# A nanobody against arsenate reductase

The target is arsenate reductase (glutaredoxin) from Bacteroidota.

Target sequence: MAVKLYHNTRCSKSRDVCTILEKKKVKTEVIEYLKTPLTQKELKDLLKMLNMKASELVRKGEPLFKEKYQGKKLTEVQWIKALIENPILIERPIIVKDDKAIIGRPPEKVIEFLKK

Starting nanobody, numbered sequentially along the chain: EVQLVESGGGLVEAGGSLRLSCVASGLTSSIAVMAWFRQVPGQEREFVSHIRASDDRTYYADSVKGRFTISRDNAKNAMYLQMNELKPDDTAVYYCAASFLYYRDATSPSLFKFWGQGTQVTVSS

Every structure and binding outcome described here is a computational prediction, not a measurement.

## CDR2 and CDR3 along the target's strand

The binder's Ser54, in CDR2, makes no steady contact with the target. Does the S54F mutant bind better than the starting design?

Yes, predicted binding is greatly enhanced, and this becomes the running best. Phe54 lies against the target's Ala2, Lys27, Thr28 and Glu29, although the binder's Ser29 loses a hydrogen bond to Lys27. The ring probably covers surface that serine could not reach, including the nonpolar stems of charged side chains.

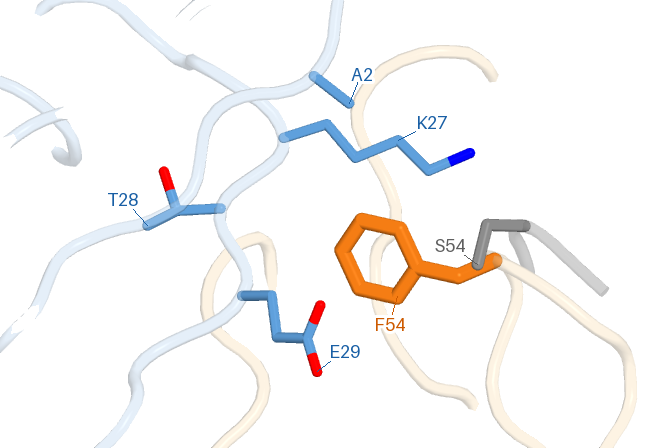
S54F beside the target's Ala2, Lys27, Thr28 and Glu29, with the old side chain gray, the new one orange and target residues blue. In every panel, a dashed line is a polar contact in that particular model; only those that persist from model to model count as bonds in the text.

In CDR3, the binder's Tyr102 forms backbone-to-backbone hydrogen bonds with Thr28 and Val30 on a target strand. What does Y102P do to binding?

It severely impairs predicted binding and is dropped. No reliable bound arrangement emerges. Proline has no amide hydrogen to donate and restricts the backbone, so it probably disrupts the strand pairing.

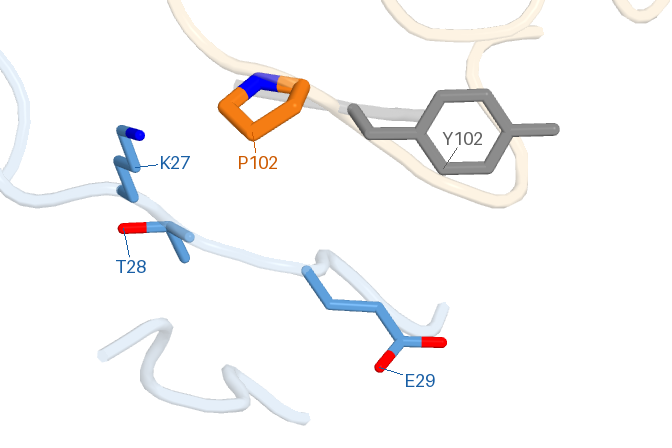
Y102P with the target's Lys27, Thr28 and Glu29.

The binder's Lys113, later in CDR3, only grazes the target's Glu22. Would K113H be a step backward?

No, the prediction is more like standing still, and Lys113 stays. Histidine also just brushes Glu22, while the binder's Leu101 loses contact with the target's Thr28. This peripheral position seems to contribute little with either side chain.

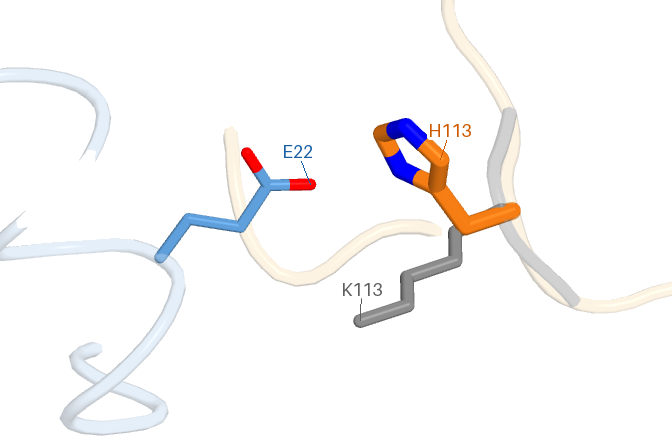
K113H with the target's Glu22.

Is binding enhanced by Y102R, which replaces the binder tyrosine paired with the target's Thr28 and Val30?

No, predicted binding is sharply diminished, and the swap is discarded. The model cannot place this mutant with confidence. Arginine can make the same backbone bonds as tyrosine, so the cause presumably lies in its side chain, but no contacts show how.

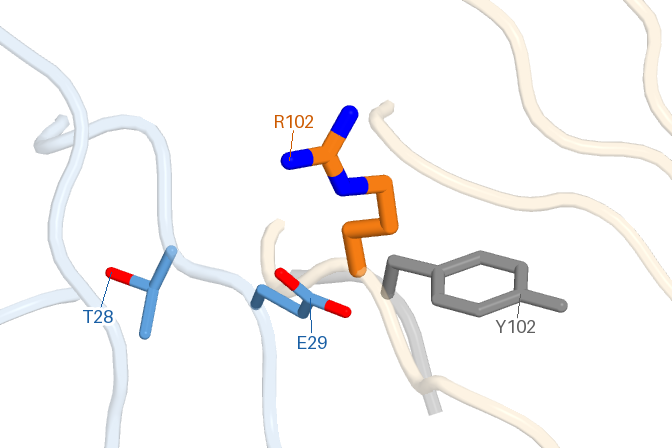
Y102R with the target's Thr28 and Glu29.

The binder's Ala53, in CDR2, lightly touches the target's Lys27. How does A53G affect binding?

It enhances predicted binding and joins S54F in the running best. The Gly53 backbone now hydrogen-bonds to Lys27. Removing the methyl group may give the loop the room or flexibility to make that bond.

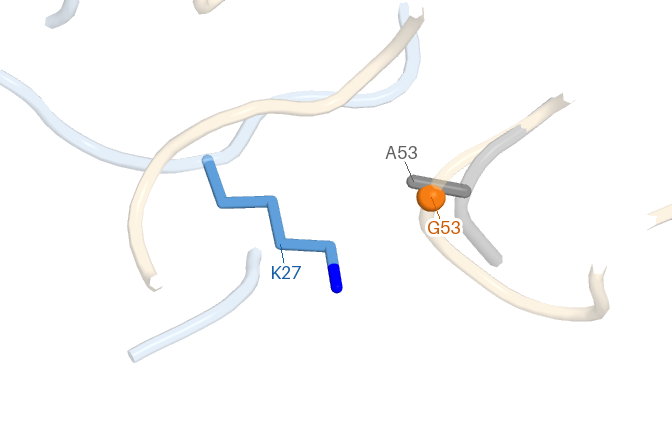
A53G with the target's Lys27.

The binder's Phe100 rests on the target's Lys25 and pairs with the Thr28 backbone. Tyr102, besides its own backbone bonds, leans on the target's Glu29. Would F100Y+Y102G set the binder back?

No, it is a predicted step forward, and both swaps are carried on. Tyr100 keeps the contacts of phenylalanine, and Gly102 keeps the backbone bonds while giving up Glu29. The binder's Asp105 gains a salt bridge to the target's Lys35, though it also nears the like-charged Glu32. The binder's Arg52 loses its salt bridge to Glu29, and Phe54 leaves Lys27 and Thr28. CDR3 may settle more favorably, but neither swap can be credited alone.

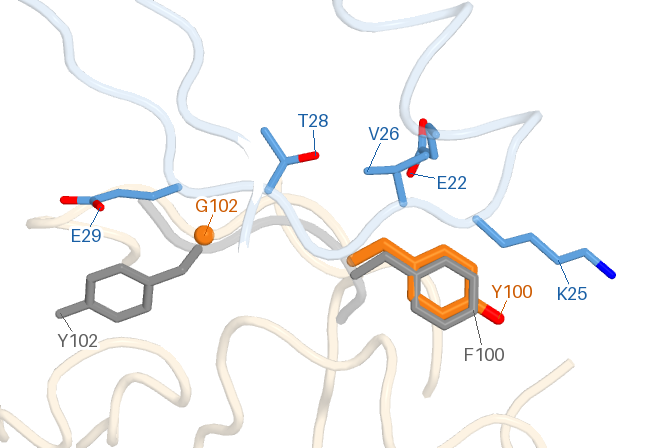
F100Y+Y102G with the target's Glu22, Lys25, Val26, Thr28 and Glu29.

## CDR1 and the side chains of CDR3

The binder's Ser30, in CDR1, hydrogen-bonds to the backbone of the target's Lys25, and its Arg104 forms a salt bridge with the target's Glu29. Does S30H+R104D strengthen binding?

No, predicted binding is much weaker, and neither swap is kept. His30 retains the hydrogen bond, but Asp104 merely skims the target's Val30 and Thr36. The binder shifts, breaking its Gly53 bond to Lys27 and its Leu101 contact with Glu22. Reversing the charge near Glu29 is a plausible cause, though histidine may contribute.

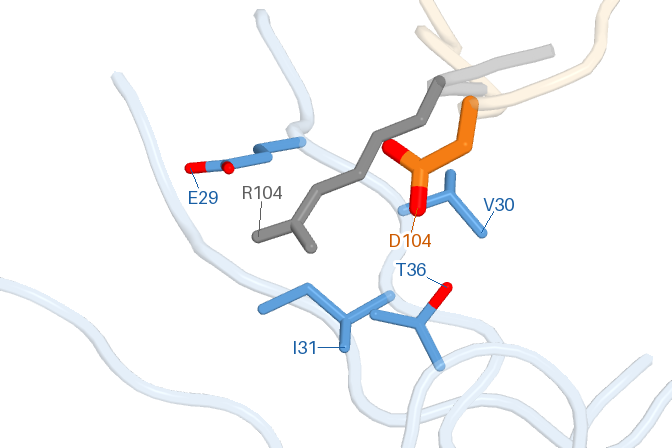
R104D with the target's Glu29, Val30, Ile31 and Thr36.

The binder's Leu101 nestles against the target's Cys18, Glu22 and Thr28, while Asp105 bridges to Lys35 near Glu32. What happens to binding with L101W+D105Q?

It suffers badly in the prediction, and the running best stands. No dependable complex is found. Tryptophan may be too bulky for the space between helix and strand, and neutral glutamine cannot form a salt bridge, but these effects cannot be separated.

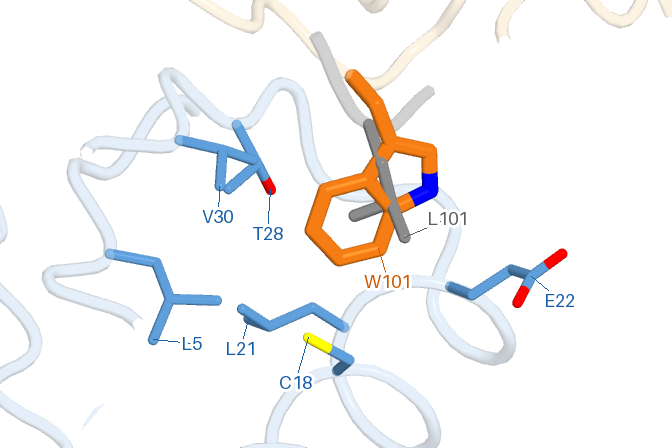
L101W with the target's Leu5, Cys18, Leu21, Glu22, Thr28 and Val30.

The binder's Ser29 has only faint contact with the target's Lys27, and Tyr100 lies on Lys25 while bonding to the Thr28 backbone. Would S29A+Y100L be a step backward?

Yes, predicted binding worsens greatly, so both swaps are left behind. Each new residue keeps its predecessor's contacts. The binder's Arg52 regains Glu29 and Phe54 regains Lys27 and Thr28, but Gly53 loses its bond to Lys27. An aromatic ring may cover the Lys25 stem better than leucine does, although S29A could share the responsibility.

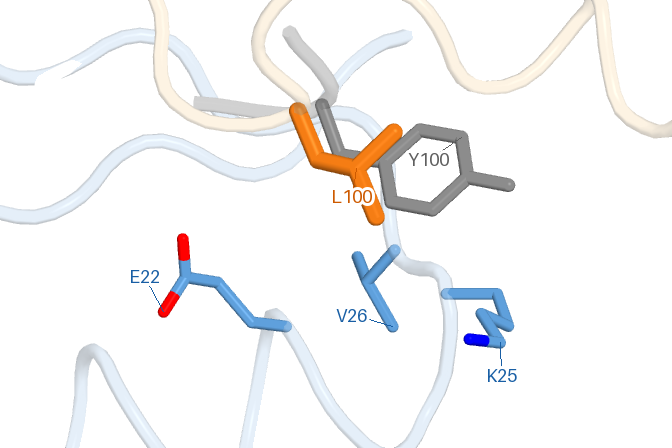
Y100L with the target's Glu22, Lys25 and Val26.

## The strand pairing and its surroundings

The binder's Gly102 holds the target's Thr28 and Val30 through backbone alone. Is binding enhanced in the G102S mutant?

No, predicted binding is diminished, and glycine stays. Ser102 preserves the backbone bonds, and the binder's Phe54 picks up the target's Ala2, Lys27 and Thr28. However, Asp105 no longer reaches Lys35 or Glu32. That salt bridge was also absent with Tyr102, so glycine may permit a loop shape that brings Asp105 into range.

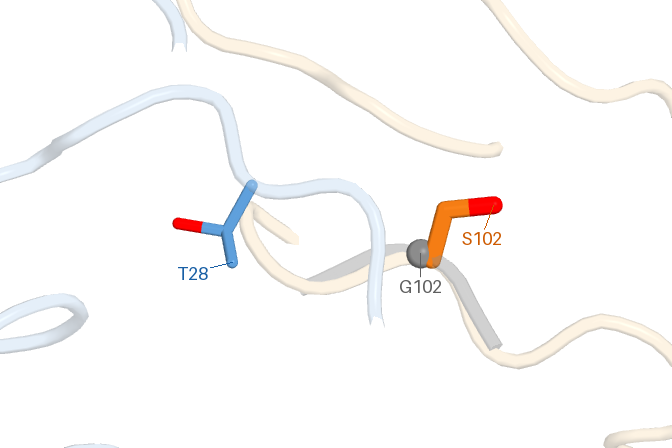
G102S with the target's Thr28.

The binder's Ala32, in CDR1, makes glancing contact with the target's Lys27 and Thr28. What does A32S do to binding?

It impairs predicted binding and is not adopted. Ser32 hydrogen-bonds to the Thr28 backbone, and the binder's Phe54 regains Lys27 and Thr28. These gains do not explain the decline. Perhaps the new bond fails to repay the cost of taking a hydroxyl out of water.

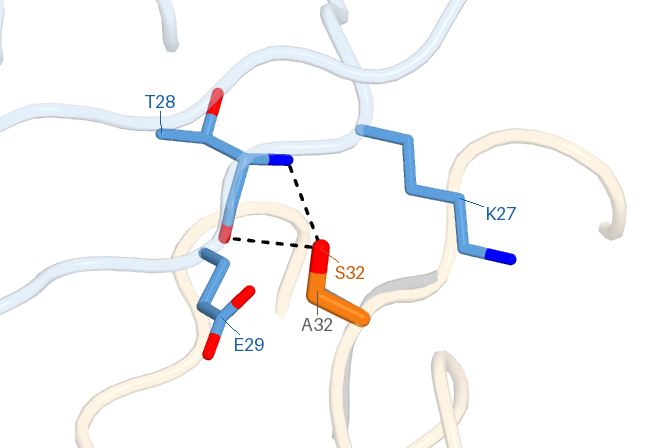
A32S with the target's Lys27, Thr28 and Glu29.

Would G102E, at the binder glycine paired with the target's Thr28 and Val30, be a step backward?

Yes, a large one in the prediction, and the running best is unchanged. The backbone bonds survive and the binder's Phe54 touches Lys27, but Asp105 again parts from Lys35 and Glu32. Glutamate may alter the loop as serine seems to, while adding an unwelcome negative charge near the target's Glu29.

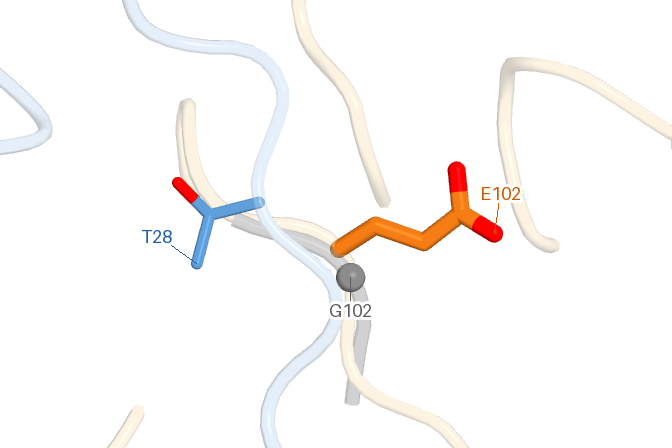
G102E with the target's Thr28.

The binder's Tyr100 covers the target's Lys25 and, together with Gly102, pairs with the target strand. Does Y100E+G102A improve binding?

No, predicted binding falls steeply, and the pair is set aside. The model finds no convincing placement. Glutamate might be expected to attract Lys25, but it removes the ring, while alanine removes glycine's flexibility. Either change could matter.

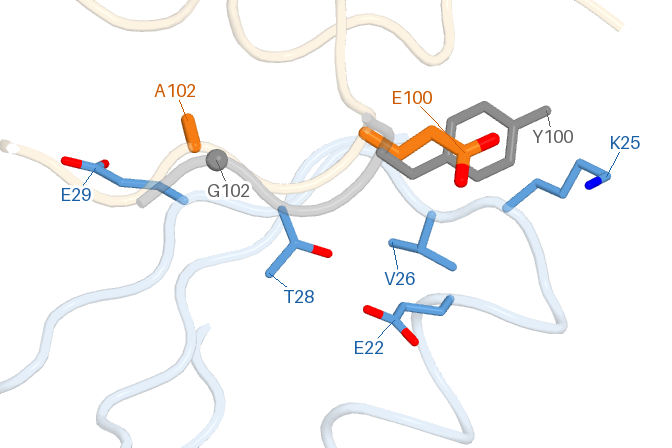
Y100E+G102A with the target's Glu22, Lys25, Val26, Thr28 and Glu29.

The binder's Ser29 brushes the target's Lys27, and its Tyr103 sits against the target's His7, Val30 and Glu32. What is the effect of S29I+Y103F?

It strongly impairs predicted binding, and neither swap is retained. Phe103 keeps the same partners, whereas Ile29 has no steady contact. The binder's Ile31 meets Lys27, but its Leu27 and Ser30 both release Lys25, and Tyr100 loses its backbone bond to Thr28. This suggests that isoleucine rearranges CDR1, though the missing tyrosine hydroxyl may also count.

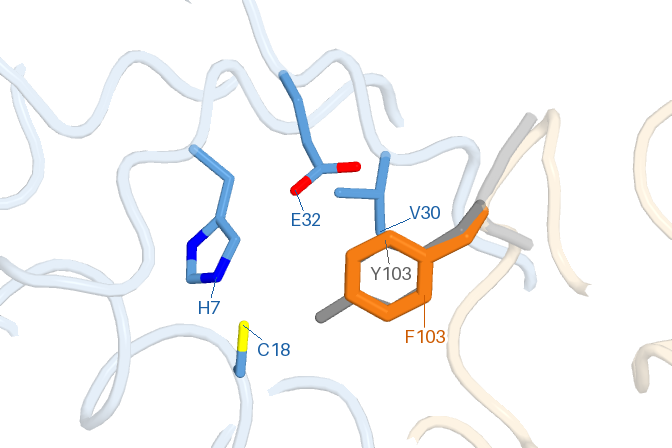
Y103F with the target's His7, Cys18, Val30 and Glu32.

The binder's Gly102 pairs with the target strand, next to Tyr103 on the target's His7, Val30 and Glu32. Would G102V+Y103F be a step backward?

Yes, predicted binding worsens greatly, and the mutant is rejected. Its position on the target is uncertain. Branched valine may constrain the loop, but Y103F is never tested alone and cannot be cleared.

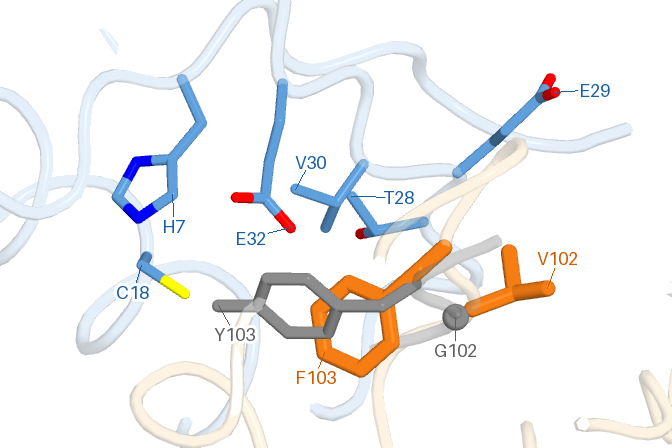
G102V+Y103F with the target's His7, Cys18, Thr28, Glu29, Val30 and Glu32.

## What this target wants

The overall best design carries A53G+S54F+F100Y+Y102G. It has a confidently modelled interface and is predicted to bind far better than the start.

Final sequence: EVQLVESGGGLVEAGGSLRLSCVASGLTSSIAVMAWFRQVPGQEREFVSHIRGFDDRTYYADSVKGRFTISRDNAKNAMYLQMNELKPDDTAVYYCAASYLGYRDATSPSLFKFWGQGTQVTVSS

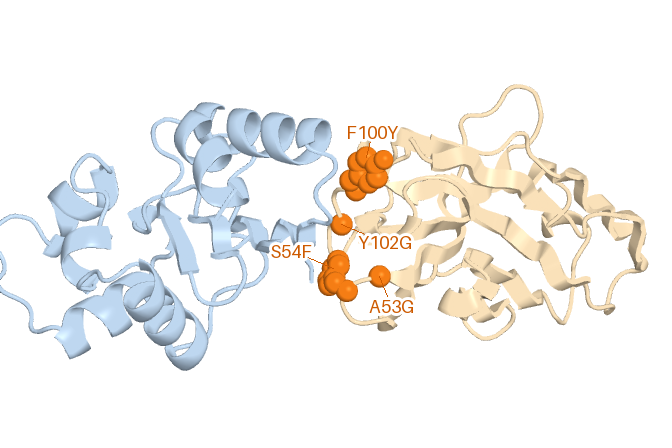
The whole final complex, with the target pale blue, the binder pale orange and side chains that differ from the start as orange spheres.

The predictions favor a CDR3 that pairs its backbone with the target's Thr28 and Val30 through binder positions 100 and 102. They prefer an aromatic ring at 100, over the target's Lys25, and glycine at 102, although tyrosine is tolerated there. Around this core, the binder's Leu101 fits between helix and strand, Tyr103 covers the target's His7, Val30 and Glu32, and Arg104 and Asp105 meet the opposite charges of Glu29 and Lys35. The evidence for keeping these side chains comes from their contacts and from paired swaps.

In CDR2, the predictions favor glycine at 53 for a backbone bond to the target's Lys27, and phenylalanine at 54 against Glu29. In CDR1, they favor keeping the binder's Leu27 and Ser30 in touch with the target's Lys25.

They argue against proline, charged residues or serine at binder position 102 and serine at 32, and less certainly against losing the ring at 100, enlarging 101, reversing the charge at 104 or replacing Ser29. Extra contacts alone are a poor guide, since several mutants gain them while predicted binding declines.